# Nanobody design against homogentisate 1,2-dioxygenase

An aspartate in a target loop marks this site on homogentisate 1,2-dioxygenase from an unclassified Sphingomonas. A second aspartate lies close by, and hydrophobic strand residues sit alongside. The binder is a 117-residue nanobody.

Target (possibly one domain of the enzyme): MPLPLGQRVEVKLLSMASVDFDVAPEGTAPGREGGLLMLVVPAPGRYRVMLGGPAWIDLVAAGKPLASVGHDHGPACSGIRKMVDFQLAAGRYTLQLSGAQTATIAVMVVPVVNEGNQ

Starting nanobody: DVQLVESGGGVVQPGGSLRLSCVASGYSVSNAVSGWYRQAPGKEREKVAHISFDGSTNYADSAKGRFTISRDESKNTVYLQMNSLRPEDTAAYYCRAMLFLLSAVYWGQGTLVTVSS

A model of the two together, with the target as the first chain:
């Protein structure tokens, strides 16, 4: 079941050893948690992956990690701890989360619009 | 409900081949990460291979070049083709599925592979 776009989802994580990562994860300290999510991108564009807590983000297609095109922390009052942007073609992607210290993490993925109007 | 049923194990001579099958029900294999694990007597269970929902594959070093994981979506089945088998490949082989968002891991009951003269 793919991750719905534009919605905040609370994702259950597993121990890092239980996750069949496609690319080597970061955050391998003992007791860390991770997970895999299926992302379906309906149209080419810039997409922002946002987390409500600290974790590593890798976006994977065809067994290869994609380079991000930007990253930052969310505004202090927003509840967003990490944001990473990717320029994506339409298609299916594995979103890898790793190195989390909690059993769950909030995730949201949105298309980035109006960037040229800043 | 989710069910994984393995088959294809048996006794084979060194250098031989076997094809393991894992028939899934209760979900589509195209929407999961599927893998094969094995456990030899006295050893910990170890990963052999996995296949992601997009068809990308990963192998343990011990399996590279000899084993191939694949799936057939029309039969909702995951395969492990094992070639050039060695006595150290003797183990119980387990199919595993990981479903997204539920963080649920499911195991089959296992199929025994014995490589001996």
């Amino acid at each position: 079941m793919p991750l719905p776009l534009g919605q905040r989802v609370e994702v259950k994580l597993l121990s890092m050893a239980s996750v069949d990562f496609d690319v080597a994860p970061e955050g391998t300290a003992p007791g860390r948690e991770g997970g895999l999510l299926m992302l379906v991108v309906p149209a080419p564009g810039r997409y922002r992956v946002m987390l409500g807590g600290p974790a590593w983000i890798d976006l994977v297609a065809a067994g290869k990690p994609l380079a991000s095109v930007g990253h930052d922390h969310g505004p202090a009052c927003s509840g967003i701890r990490k944001m990473v942007d990717f320029q994506l073609a339409a298609g299916r992607y594995t979103l890898q989360l790793s190195g989390a210290q909690t059993a769950t993490i909030a995730v949201m993925v949105v298309p980035v619009v109006n960037e040229g109007n800043q | 409900d989710v069910q994984l049923v393995e088959s294809g194990g048996g006794v084979v001579q060194p250098g031989g081949s076997l094809r393991l099958s894992c028939v899934a029900s209760g979900y589509s294999v195209s929407n999961a990460v599927s893998g094969w694990y094995r456990q030899a007597p006295g050893k910990e269970r170890e990963k052999v291979a996995h296949i992601s929902f997009d068809g990308s594959t990963n192998y343990a070093d011990s399996a590279k070049g000899r084993f191939t994981i694949s799936r057939d979506e029309s039969k909702n089945t995951v395969y492990l083709q094992m070639n050039s088998l060695r006595p150290e490949d003797t183990a119980a082989y387990y199919c595993r599925a990981m479903l997204f968002l539920l963080s649920a891991v499911y195991w089959g009951q296992g199929t025994l592979v014995t490589v001996s003269s």

Nothing here is measured in a lab: structures and outcomes are all computed predictions. Residues are numbered sequentially along each chain, without an antibody numbering scheme.

Initially, binder Tyr37, His50 and Arg96 surround that aspartate, target Asp20. CDR2 reaches target Asp22 and Met38, while CDR3 lies against target Leu14, Leu36 and Leu37. Each design makes replacements in the baseline, the best nanobody so far.

## 1. H50F + M98Y

H50F + M98Y is worth a look, because it is predicted to impair binding. Binder His50 hydrogen-bonds to target Asp22 and the Asp20 backbone, whereas phenylalanine can only pack there. Binder Tyr98 gains a hydrogen bond to the target's Leu36 backbone but loses methionine's contact with Val19. Either loss may matter, and the baseline stays.

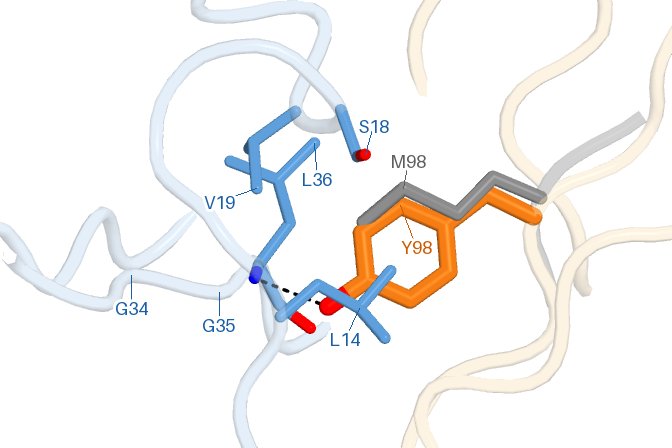
M98Y near target Leu14, Val19 and Leu36, with the old side chain gray, the new one orange and target residues blue. Here and below, any dashes link polar atoms that lie close in one sampled model; the text counts only contacts that most of the models share.

## 2. H50M + F53M

H50M + F53M in the binder: a far poorer binder than the baseline, by prediction. The complex has no reliable placement, so new contacts are unknown. Methionine lacks both the polar nitrogens of binder His50 and the ring that binder Phe53 lays on target Met38 and Thr94.

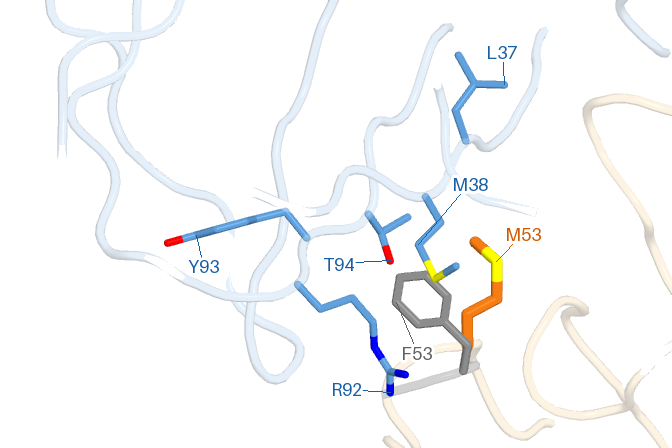
F53M beside target Met38, Arg92 and Thr94.

## 3. F53L + S103Q

Predicted binding for F53L + S103Q is worse than the baseline's. Binder Leu53 keeps target Met38 but loses Thr94. Binder Gln103 hydrogen-bonds to the target backbone at Leu36, where serine uses Lys12. Contacts appear elsewhere, but binder His50 loses its bonds to target Asp20 and Asp22, which may outweigh them.

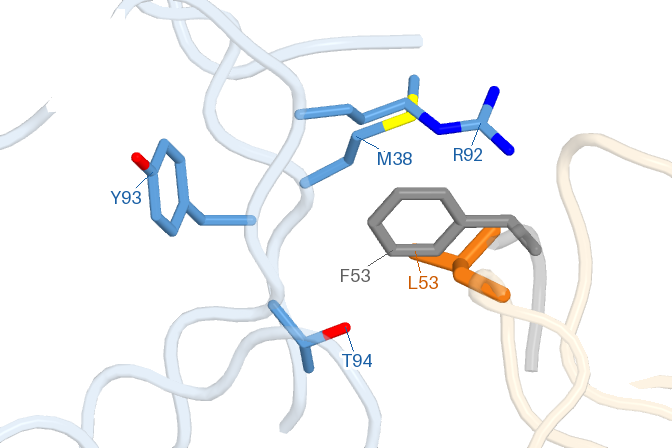
F53L beside target Met38, Arg92 and Thr94.

## 4. L101M + V105I

L101M + V105I merits a look, because it is predicted to improve binding. Binder Ile105 packs against target Leu14, which the shorter valine only grazes, and binder Val33 gains target Leu36. Binder Met101 gives up leucine's packing on target Met1 and Leu37, merely brushing Met1, Leu3 and Val9. Better hydrophobic cover of Leu14 is a plausible, unisolated cause. Both replacements enter the baseline.

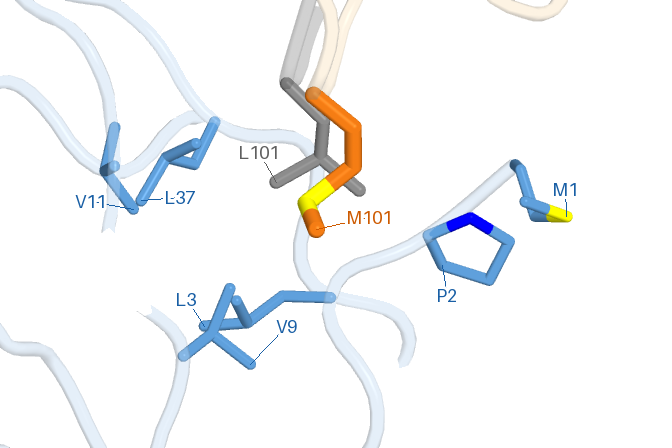
L101M among target Met1, Leu3, Val9 and Leu37.

## 5. R96Y + S103F

R96Y + S103F in the binder: predicted to be much poorer than the baseline. No dependable pose emerges. Binder Arg96 forms a salt bridge with target Asp20 and a hydrogen bond to the Ser18 backbone, and tyrosine cannot supply its charge. Phenylalanine, in turn, lacks the hydroxyl with which binder Ser103 reaches the target's Lys12 backbone.

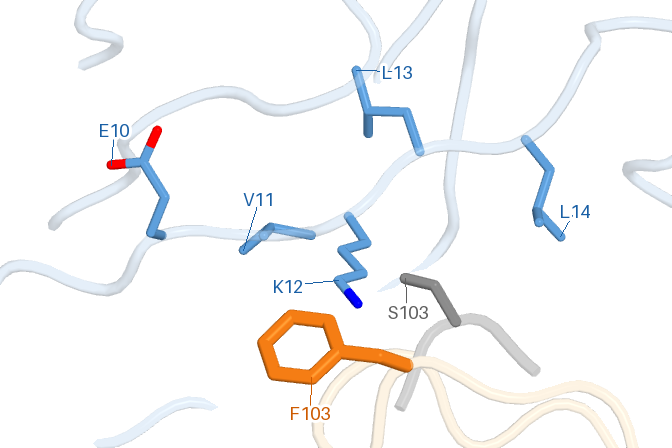
S103F near target Lys12 and Leu14.

## 6. D54Y + R96Y

Modelled binding for D54Y + R96Y falls far below the baseline's. The pose is again uncertain. The charge facing target Asp20 is gone, and a bulky ring replaces binder Asp54, which hydrogen-bonds to the target's Ala62 backbone. Sharing R96Y with design 5 makes the lost salt bridge a suspect.

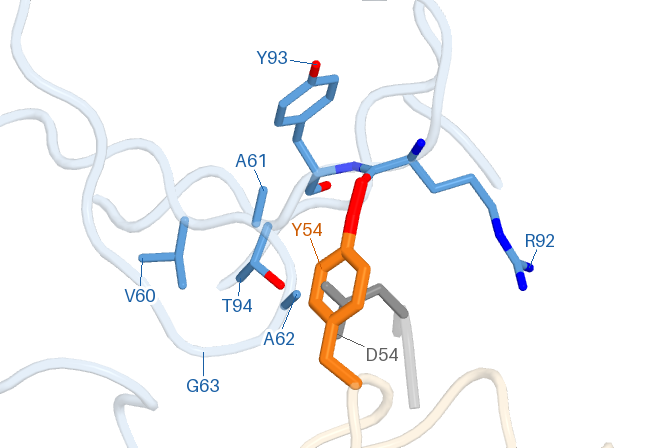
D54Y near target Ala62, Gly63 and Arg92.

## 7. F53W + L102S + S103N

F53W + L102S + S103N is worth examining, because it is expected to strengthen binding. Binder Trp53 keeps target Met38 and Arg92, lets go of Leu36 and Leu37, adds Tyr93 and hydrogen-bonds to Thr94, which phenylalanine's ring cannot do.

Binder Asn103 bonds to the target backbone at both Lys12 and Leu36, where serine reaches only Lys12. Binder Ser102 just grazes target Lys12, replacing a leucine with no steady partner. The added hydrogen bonds may explain the gain, although binder His50 loses its bond to target Asp22. All three replacements carry forward.

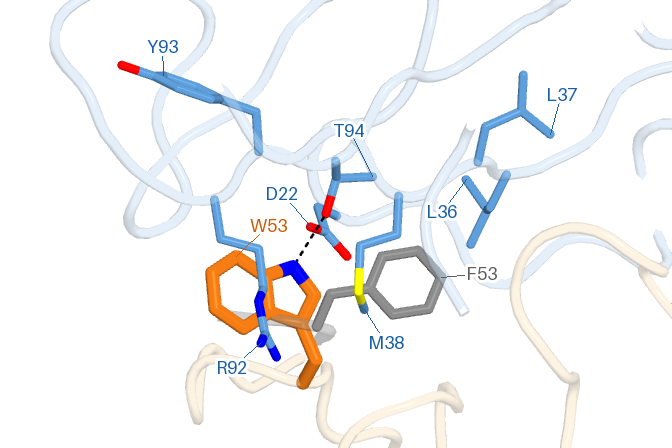
F53W beside target Met38, Arg92, Tyr93 and Thr94.

## 8. M98L + F100Y

M98L + F100Y in the binder: a better predicted binder than the baseline. Binder Leu98 retains target Val19 but drops Leu14 and Leu36. Binder Tyr100 retains target Leu36 and Met38 but drops Leu37 and Thr94. This thinner packing does not explain the gain, though binder His50 recovers its hydrogen bond to target Asp22. The pair joins the baseline.

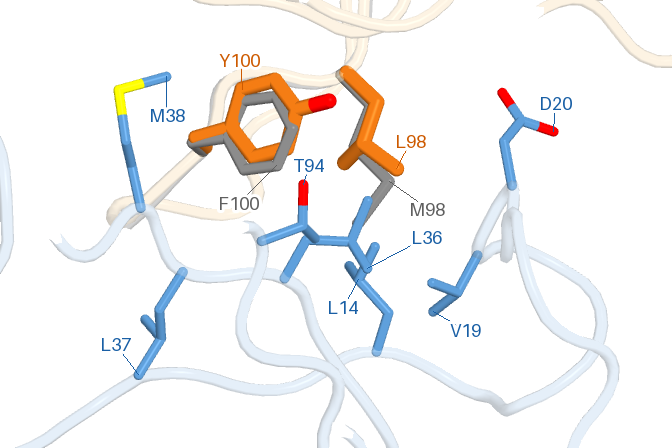
M98L and F100Y near target Val19, Leu36 and Met38.

## 9. S52I + M101L

Computed binding for S52I + M101L is weaker than the baseline's. Binder Ile52 packs on target Asp22 in place of serine's hydrogen bond, and binder His50 loses its bond to that carboxylate too. Binder Met101 by now packs on target Pro2, Leu3 and Leu37, and leucine does much the same, trading Pro2 for Met1. Depriving Asp22 of polar partners seems the likelier cost.

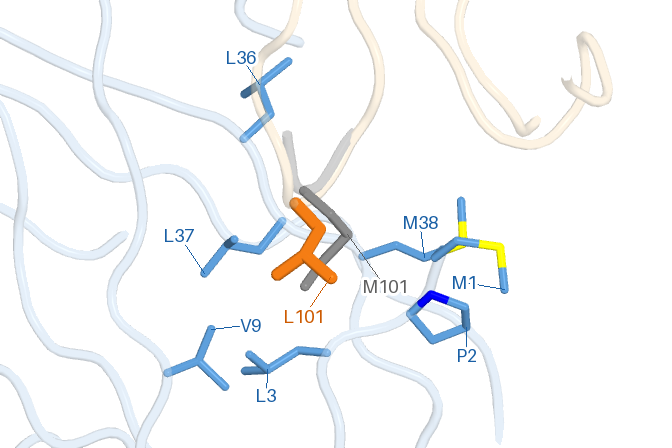
M101L among target Met1, Pro2, Leu3 and Leu37.

## 10. W53S + N103V

W53S + N103V deserves a look, because it is predicted to weaken binding sharply. Binder Ser53 hardly reaches target Met38 and Arg92, and the hydrogen bond to Thr94 disappears. Binder Val103 packs on target Lys12 and Leu14 but has no polar group to replace asparagine's bonds to the backbone. Both losses probably contribute.

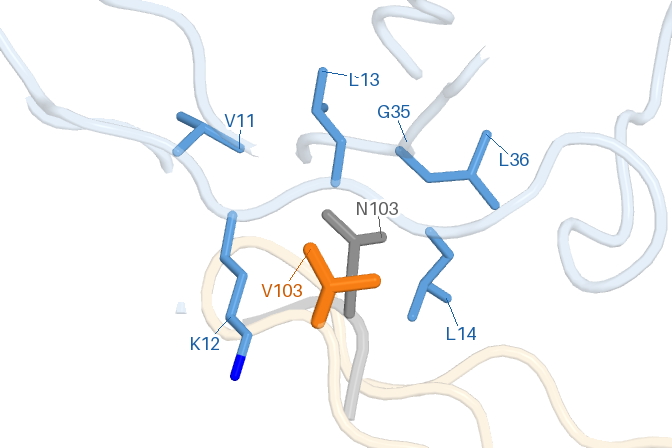
N103V near target Lys12, Leu14 and Leu36.

## 11. M101N + S102N + N103T

M101N + S102N + N103T in the binder: expected to be poorer than the baseline. Binder Asn101 gains hydrogen bonds to the target backbone at Met1 and Met38 but loses packing on Pro2 and Leu3. Binder Asn102, like serine, only skims target Lys12. Binder Thr103 holds no steady contact, so the new bonds apparently fail to repay the losses.

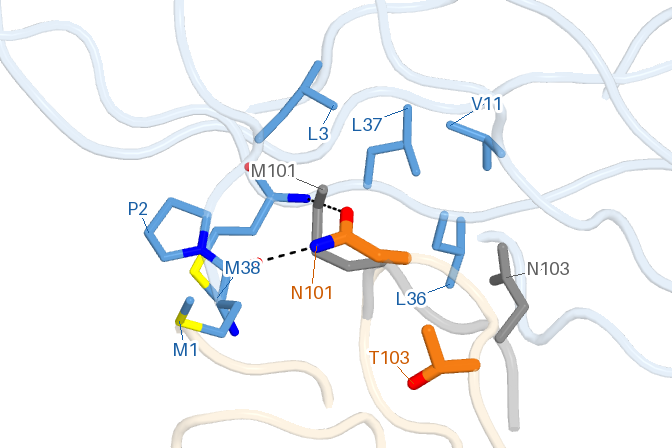
M101N and N103T near target Met1, Leu3, Leu36 and Met38.

## 12. H50E + D54G + Y100F

Predicted binding for H50E + D54G + Y100F is far worse than the baseline's. No trustworthy pose results. Binder Glu50 would bring negative charge toward target Asp20 and Asp22, suggesting repulsion. Glycine removes the binder side chain that bonds to the target's Ala62 backbone, while Phe100 restores a binder residue tolerated earlier.

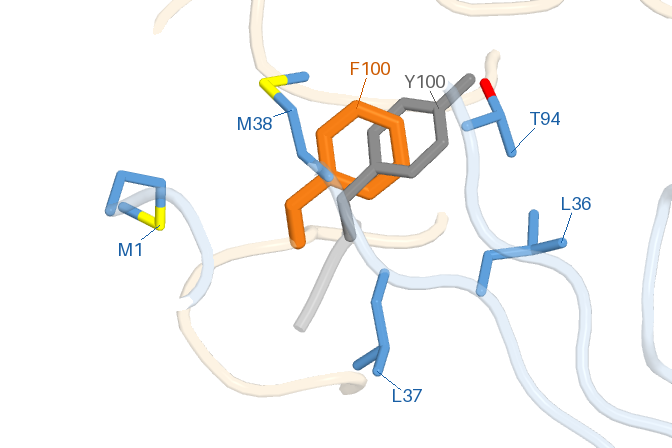
Y100F, laid onto the earlier design's pose, near target Leu36 and Met38.

## 13. N103R + I105T

N103R + I105T is worth a look, because it is modelled to impair binding severely. The nanobody cannot be placed with confidence. Arginine may be too long for binder Asn103's spot between target Lys12 and Leu36, and threonine offers target Leu14 less hydrophobic surface than binder Ile105.

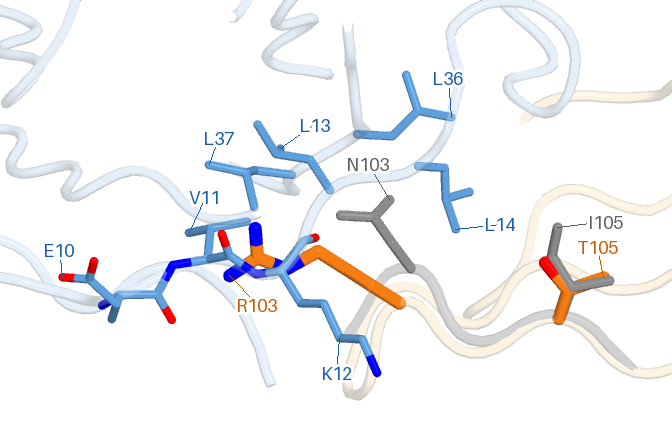
N103R and I105T, laid onto the earlier design's pose, near target Lys12, Leu14 and Leu36.

## 14. S52K + W53H

S52K + W53H in the binder: far poorer than the baseline in predicted binding. Binder Lys52 replaces serine's hydrogen bond to target Asp22 with a salt bridge. Binder His53 keeps tryptophan's partners and adds target Tyr93. Binder Ser56 loses its bond to target Gly63 and binder Met101 loses target Pro2, but these contacts hardly explain so large a drop.

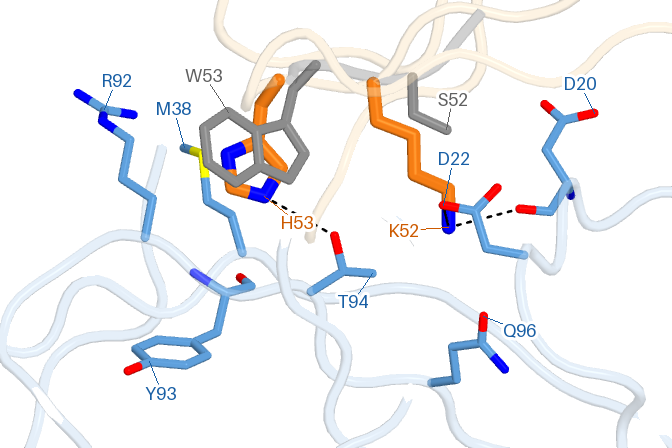
W53H and S52K near target Asp20, Asp22, Met38 and Thr94.

## 15. S56D + R96Y

Modelled binding for S56D + R96Y is much weaker than the baseline's. Binder Asp56 loses serine's bond to the target's Gly63 backbone and sits near the like-charged Asp22. Binder Tyr96 hydrogen-bonds to target Asp20, without a salt bridge. The pose shifts, and binder Tyr37 and His50 lose their bonds to the aspartates. Poorer charge matching is a plausible cause.

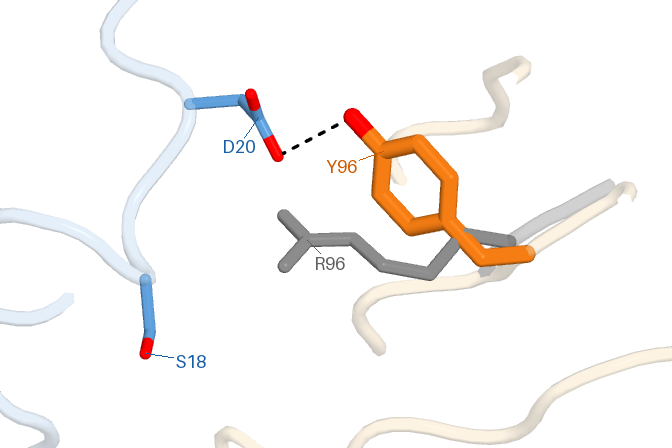
R96Y beside target Ser18 and Asp20.

## 16. V33D + H50R + S56D

V33D + H50R + S56D merits attention, because it is predicted to impair binding greatly. There is no credible pose. Binder Val33 packs on target Asp20 and binder Ser56 lies near target Asp22, so both new carboxylates risk repulsion. Binder Arg50 suits the local charge but may be too long for histidine's space.

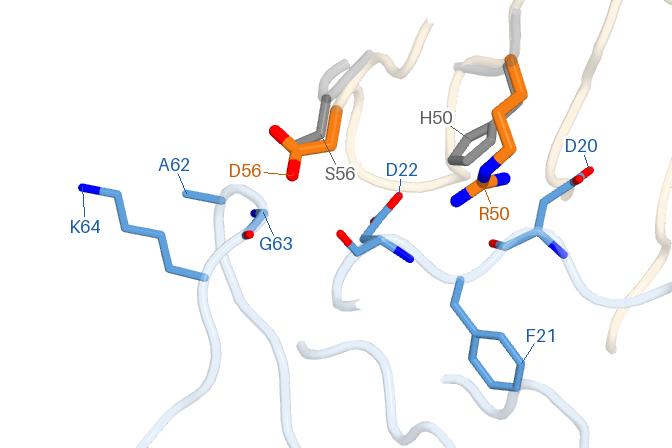
H50R and S56D, laid onto the earlier design's pose, near target Asp20, Asp22 and Gly63.

## 17. W53M + N103F

W53M + N103F in the binder: predicted to be far poorer than the baseline. The placement is unresolved. Neither new side chain can be expected to reproduce the hydrogen bonds that binder Trp53 makes to target Thr94 and binder Asn103 makes to the target's Lys12 and Leu36 backbone.

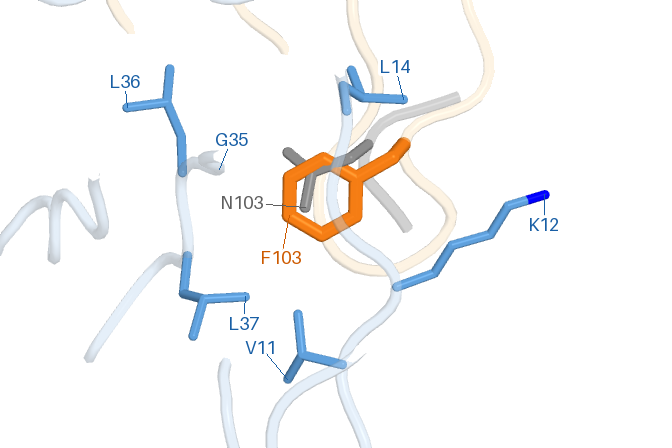
N103F near target Lys12, Leu14, Gly35 and Leu36.

## The resulting nanobody

Design 8 is the best overall, carrying F53W + M98L + F100Y + L101M + L102S + S103N + V105I. It is predicted to bind far better than the start, with a confidently modelled interface.

Its sequence: DVQLVESGGGVVQPGGSLRLSCVASGYSVSNAVSGWYRQAPGKEREKVAHISWDGSTNYADSAKGRFTISRDESKNTVYLQMNSLRPEDTAAYYCRALLYMSNAIYWGQGTLVTVSS

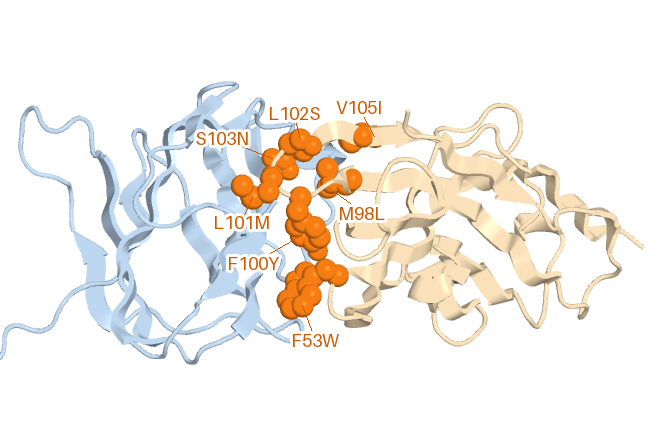
The final complex, with the target pale blue, the binder pale orange and side chains that differ from the start as orange spheres.

## What the target wants

Replacements always come in groups here, so preferences at single positions are inferences.

The predictions favor positive charge and hydrogen-bond donors around the target's aspartates. Binder Arg96 and Lys47 form salt bridges with Asp20, supported by Tyr37, while binder His50, Ser52 and Asn58 hydrogen-bond to Asp22.

They also favor a large aromatic donor, tryptophan, at binder position 53 against target Met38, Arg92 and Thr94, and asparagine at binder position 103 to bridge the target's Lys12 and Leu36 backbone. The target's hydrophobic surface suits binder Leu98 on Val19, Tyr100 on Leu36 and Met38, Met101 on Pro2, Leu3 and Leu37, and Ile105 on Leu14.

On these predictions, avoid adding acidic residues near the aspartates, replacing binder His50 or Arg96, shrinking Trp53, or putting bulky or nonpolar side chains at position 103. Extra positive charge is no guarantee either, since the designs with binder Lys52 or Arg50 both fare much worse.